User: The target is a bacterial BMC circularly permuted domain-containing protein.

Target sequence: MVELDEKTRIIQEFVPGKQVTLAHVIASPVTQLYEKLGLIDGEGAIGIFTITPSEAAMIAADVASKAADVSIGFVDRFNGSLVITGDVAAVEASLHDVMSVLCDKMGFASAPITKT

Starting binder: SFNMREALRKLQEAHERGASIDEMIRIVQEAKGEEDEDVQGLVKFIREEPELSNDQVYAILLLAVTMKGAGMPPFRKLYEENQ

Predicted structure:
Amino acid sequence: MVELDEKTRIIQEFVPGKQVTLAHVIASPVTQLYEKLGLIDGEGAIGIFTITPSEAAMIAADVASKAADVSIGFVDRFNGSLVITGDVAAVEASLHDVMSVLCDKMGFASAPITKT
Amino acid sequence: SFNMREALRKLQEAHERGASIDEMIRIVQEAKGEEDEDVQGLVKFIREEPELSNDQVYAILLLAVTMKGAGMPPFRKLYEENQ
């Protein structure tokens, strides 16, 4: 592929870092998982969400807690991660709403929501 | 040093192609180091639970890697304290 690079100054290593890097639902976690990870209100499904820039995890947590009846199990603004818990439908709805706000409204690149 | 996002990407790709439990464990060991106490405890927990499915191990590894950057206590220590 031959390109006229001077008109499309795309630096492959410089990408605005607005993207969801993982979105995942653990629909039926093993019982010991909550105790071993210190998720105090540990019943039901677990949602995992990672994002860059990492500070957006705070926005994701706020959106998630308002979107459905979920608990915030863990949020890390330095690494850009969020873990939520609740009924599987609530977790799924919460992650879908987070994805909509960040990707559709704020221009983050999306990732598929995967499930185990 | 530990790169959470790279580890998660490798885990997801491995799981999608049907990688074994041992391969997924090795991805975490390579990312954090085999001598790391959290990794050793995580591996011990997984191997002591022979009924865990591939999907269940994948979920455990995803969650452990995601929470590692927050100063999570060694998995082995929590496991032993909750026996």

All structures and outcomes here are model predictions, untested by experiment.

Characterise the binding outcome of the binder substitution E49N.

Reply: Predicted binding improves, so this design becomes the template, the best so far and the basis for further substitutions. Loop residue 49 only grazes target Gln32 as either Glu or Asn, which leaves the gain unexplained locally. Elsewhere, binder Thr66 and Met72 now meet target Phe74, and binder Ala70 meets target Asp76.

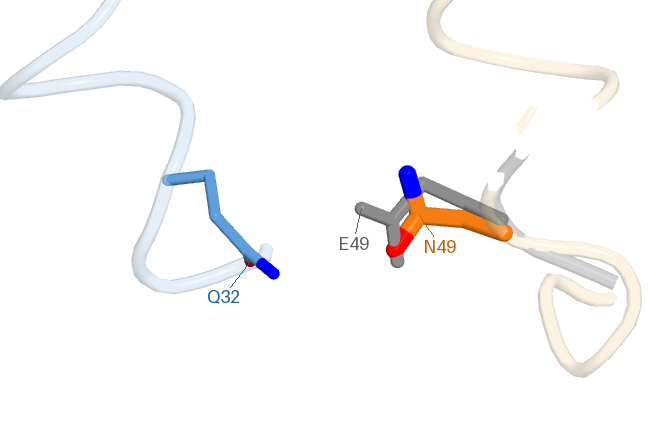
E49N beside target Gln32, with the old side chain gray, the new one orange and target residues blue. Only one of the repeated predictions is pictured each time, with dashes for its possible hydrogen bonds; the discussion ignores those that don't recur across predictions.

User: Say what L78D does to the interaction with the target.

Reply: Nothing notable; the modelled interaction holds, and the template stays. In helix 5, Leu78 rests against target Lys36, whereas Asp makes no lasting contact despite its complementary charge.

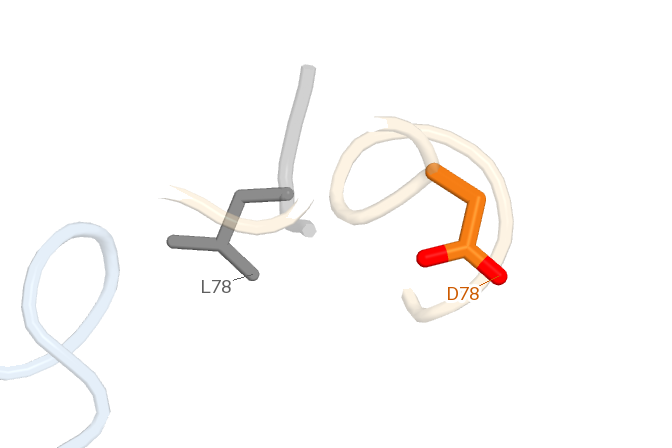
L78D, with the old binder laid onto the new pose and no target residue close enough to draw.

User: True or false: Q56L would boost the binder's affinity for the target.

Reply: False; predicted affinity falls sharply. This helix 4 residue still touches target Val30, but the binder shifts, and its Thr66, Met67 and Ala70 lose target Phe74, Leu37 and Asp76, respectively. The site may prefer a side chain with a polar end.

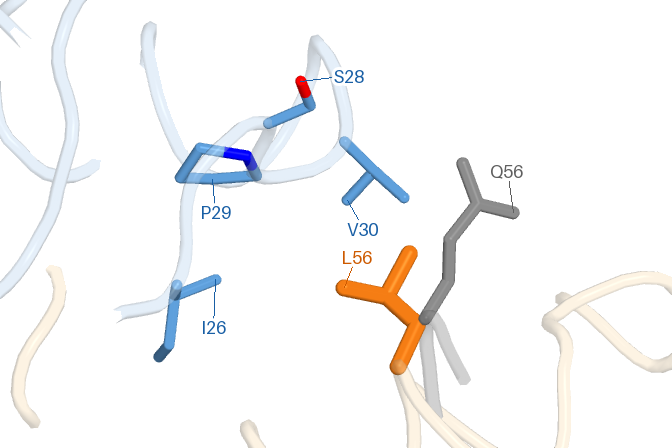
Q56L with target Ile26, Ser28, Pro29 and Val30.

User: Which better describes the M72V design: a stronger binder than the template, or a weaker one?

Reply: A far weaker one, as modelled. Loop residue Met72 lies against target Phe74, while the shorter, branched Val only brushes target Leu37, suggesting that reach matters. Binder Arg5 also loses its hydrogen bonds to the target backbone.

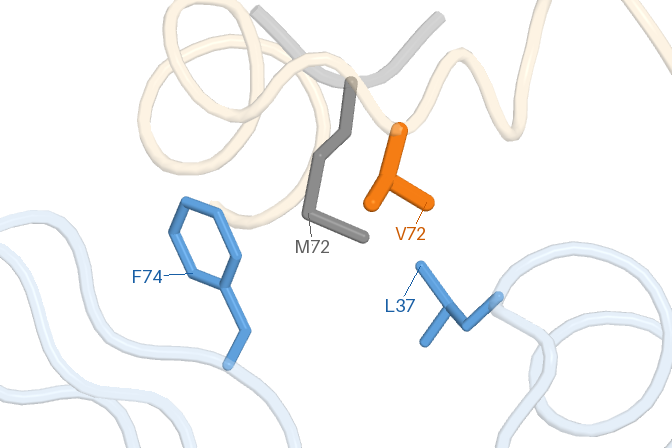
M72V with target Leu37 and Phe74.

User: How does binding fare with I60N?

Reply: Predicted binding is about unchanged, so the template keeps Ile60. This helix 4 residue touches target Val30 and Leu33, and Asn retains only Leu33. A fully hydrophobic side chain appears unnecessary here.

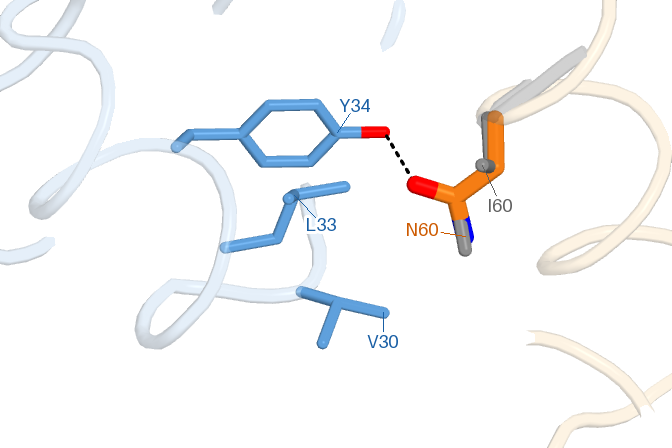
I60N with target Val30, Leu33 and Tyr34.

User: What does F75Y do to the interaction?

Reply: It loosens the predicted interaction. Loop residue Phe75 sits against target Lys36 and Leu37, but Tyr merely skims target Gly38 and Ile40. The binder moves, and its Arg5 loses its hydrogen bonds to the target backbone. The added hydroxyl may fit poorly in the ring's original spot.

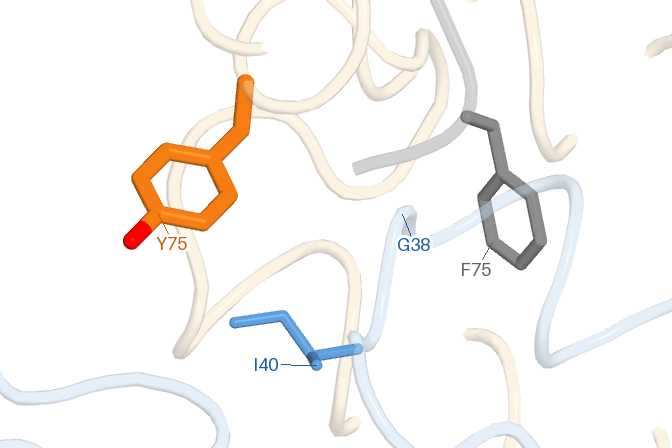
F75Y with target Gly38 and Ile40, the old binder laid onto the new pose.

User: True or false: R5H would raise affinity.

Reply: True, predicted affinity goes up, and R5H joins E49N in the template. In helix 1, Arg5 hydrogen-bonds to the backbone of target Ile51 and Asn79. His keeps the Asn79 bond, bonds to target Thr21, and nestles against target Thr21, Thr50, Ile51 and Thr52. Its compact polar ring probably suits this threonine-rich patch by combining packing with hydrogen bonding. Binder Leu8 also gains target Thr50.

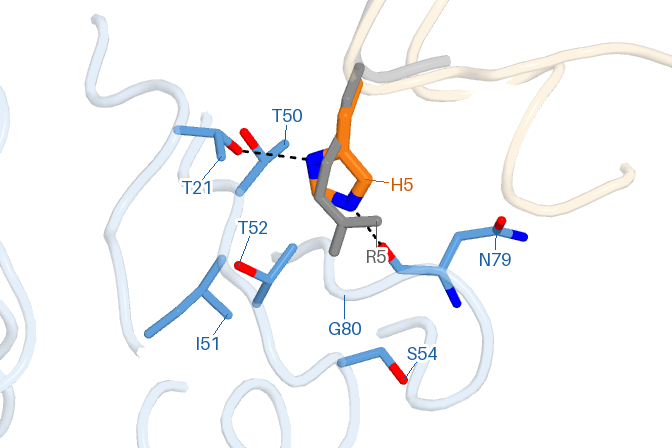
R5H amid target residues including Thr21, Thr50, Ile51, Thr52 and Asn79.

User: Is the M72R design a stronger binder than the template, or a weaker one?

Reply: A weaker one, by prediction. Arg gives up this loop position's contact with target Phe74 and finds no stable replacement. The pose changes, and binder Gly69 loses its backbone hydrogen bond to target Asn79. Together with Val, this suggests the position needs both length and nonpolar character.

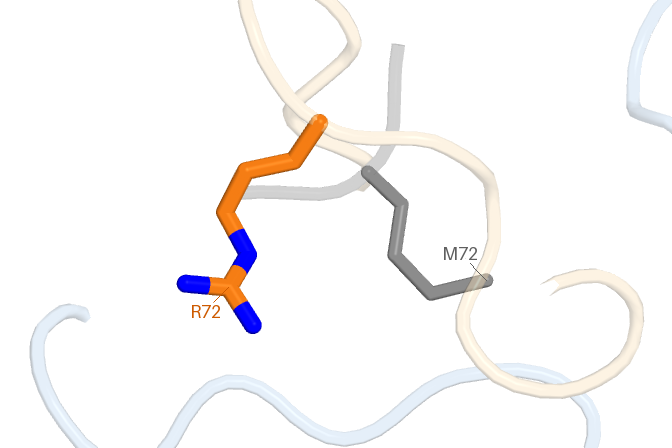
M72R, with the old binder overlaid on the new pose and no target residue near enough to draw.

User: Characterise the binding outcome of L78I.

Reply: Computed binding is essentially unchanged, and the template keeps Leu78. Like Asp, Ile drops the helix 5 contact with target Lys36, so that contact seems dispensable.

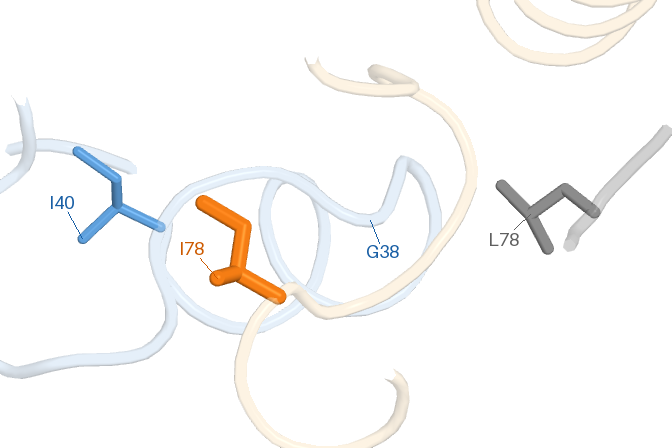
L78I with target Gly38 and Ile40, the old binder overlaid on the new pose.

User: Say what D55S does to the interaction.

Reply: The predicted interaction holds, and the template stays. Asp55 in helix 4 leans on the target's terminal Thr116, which Ser scarcely reaches. Neither the charge nor the closer contact appears important.

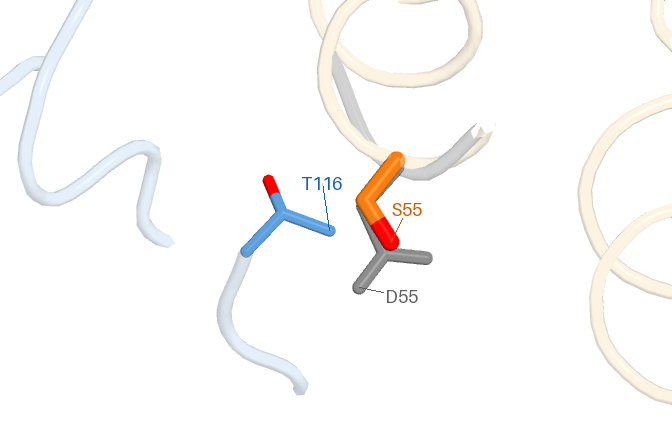
D55S beside target Thr116.

User: True or false: A59K would boost affinity.

Reply: False; expected affinity goes down. Ala59 in helix 4 sits on target Ile26. Lys keeps that contact, reaches target Thr116 and hydrogen-bonds to the backbone of target Ser28 and Thr116. However, the binder shifts, and its Phe45 and Leu63 lose target Gln32 and Leu33, respectively. The extra bulk probably disturbs the helix's seating more than the new bonds repay.

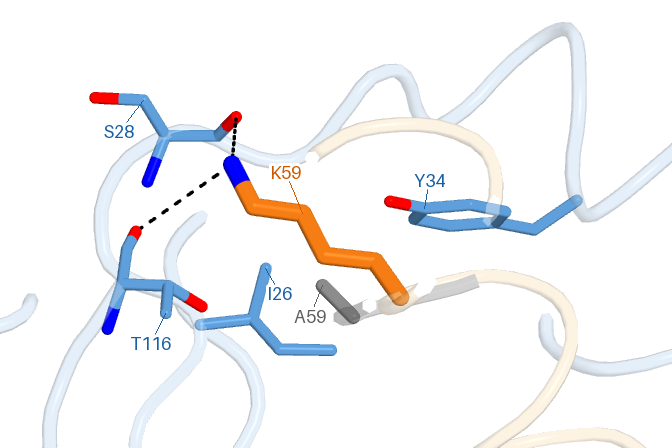
A59K with target Ile26, Ser28, Tyr34 and Thr116.

User: Does L63S make a stronger binder than the template, or a weaker one?

Reply: A much weaker one is predicted. From helix 4, Leu63 fills a hydrophobic pocket formed by target Leu33, Leu37, Ile46, Ile48 and Val83. Small, polar Ser reaches only Leu37, presumably leaving the pocket largely empty. Binder Met72 also loses target Phe74.

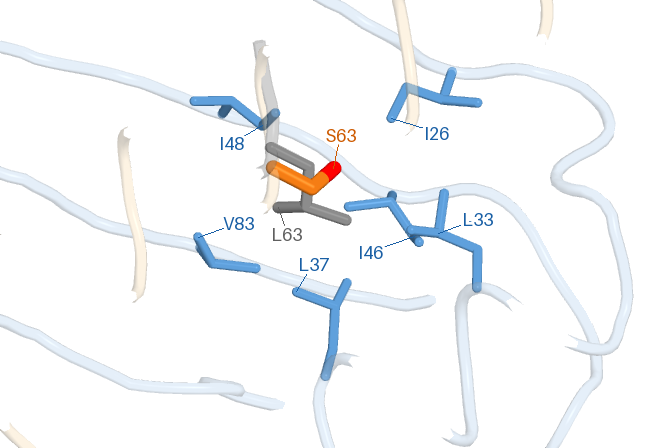
L63S with target Ile26, Leu33, Leu37, Ile46, Ile48 and Val83.

User: What is the binding outcome of Y58F?

Reply: Predicted binding is impaired. Either ring at this helix 4 position touches target Thr116, so the local contacts do not explain why the hydroxyl matters. Elsewhere, binder Leu8, Phe45 and Phe75 lose target Leu22, Gln32 and Lys36, respectively.

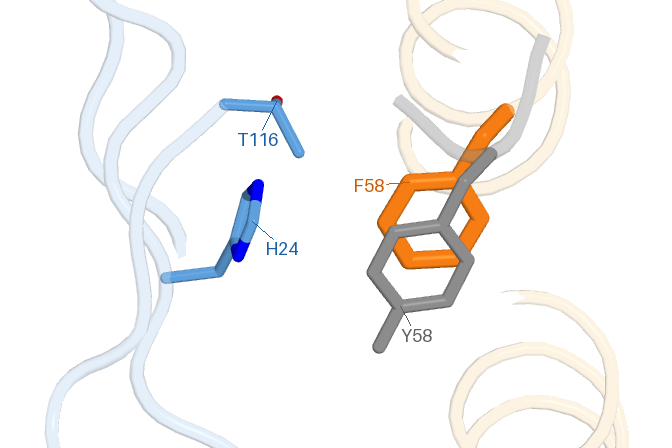
Y58F with target His24 and Thr116.

User: How does K68M affect the interaction?

Reply: It tightens the modelled interaction and joins E49N+R5H in the template. Neither Lys nor Met at this helix 4 position holds a contact with the target, so the effect is probably indirect. Binder Gln12 now hydrogen-bonds to the backbone of target Thr21 and touches target Leu22, though the link to the substitution is unclear.

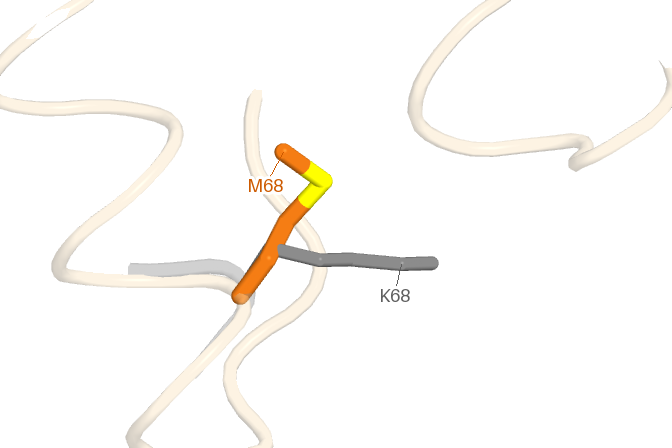
K68M, with no target residue close enough to draw.

User: True or false: N49E would increase affinity.

Reply: False; predicted affinity stays about level, and the template keeps Asn49. The restored Glu hydrogen-bonds to target Gln32, which Asn only grazes, yet brings no clear gain. The earlier advantage of Asn in this loop may depend on the surrounding sequence.

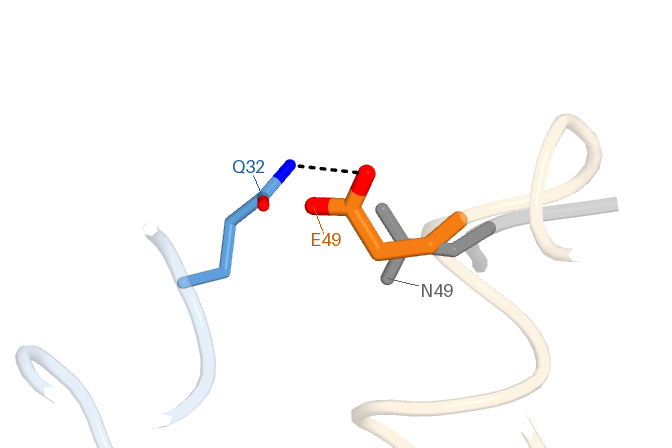
N49E beside target Gln32.

User: Which describes the Q56R design: stronger than the template, or weaker?

Reply: Neither; it is predicted to bind equivalently, so Gln56 stays. Arg preserves the helix 4 contact with target Val30 and adds a hydrogen bond to the backbone of target Ser28, while binder Leu63 loses target Ile46. Tolerance of Arg but not Leu fits a preference for a long side chain with a polar tip.

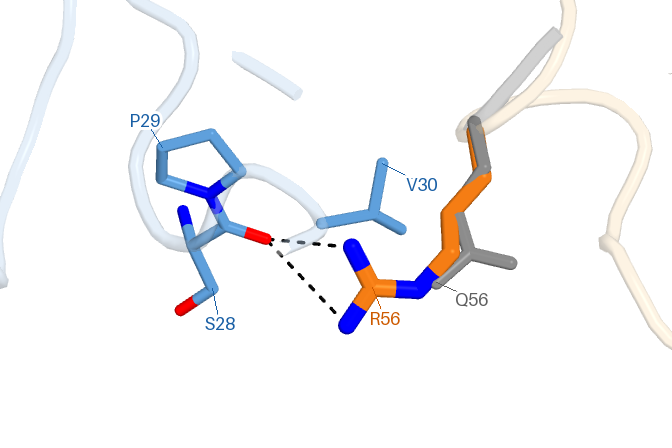
Q56R with target Ser28, Pro29 and Val30.

User: Which design ranks best overall?

Reply: E49N+R5H+K68M is predicted to bind far better than the start, and its interface is modelled with confidence.

Its sequence: SFNMHEALRKLQEAHERGASIDEMIRIVQEAKGEEDEDVQGLVKFIRENPELSNDQVYAILLLAVTMMGAGMPPFRKLYEENQ

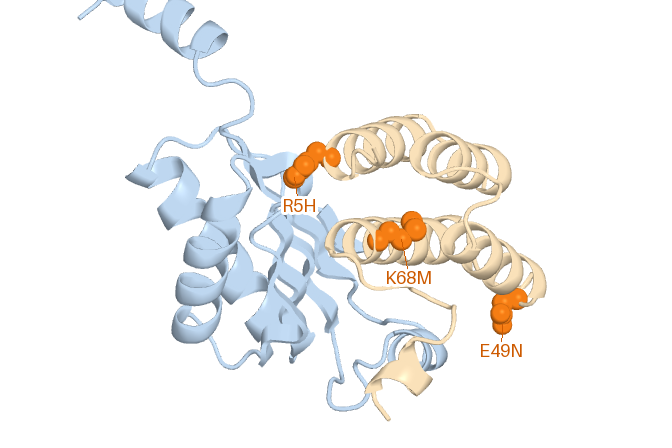
The whole final complex, with the target pale blue, the binder pale orange and side chains that differ from the start as orange spheres.

User: What does this target want from a binder?

Reply: The predictions favor a hydrophobic core along binder helix 4. Binder Leu63 fills the pocket between the target's helix and strands, while binder Thr66, Met67, Ala70 and the long, nonpolar Met72 gather around target Phe74. In helix 1, they favor His5 for packing and hydrogen bonding near target Thr21 and Asn79, flanked by binder Met4, Leu8 and Gln12.

Elsewhere on the binder, they favor small Ala at 59, polar-tipped Gln or Arg at 56, Tyr at 58, Phe at 75 and Met at 68, although the last two make no steady target contact in the final complex. Asn at 49 helps in the starting sequence but is comparable to Glu later. Positions 55, 60 and 78 tolerate the substitutions tried.

The largest predicted losses, and the main things to avoid, are a small polar residue at 63, a short branched one at 72 and Leu at 56. The predictions also disfavor long charged side chains at 59 or 72, adding a ring hydroxyl at 75 and removing the one at 58.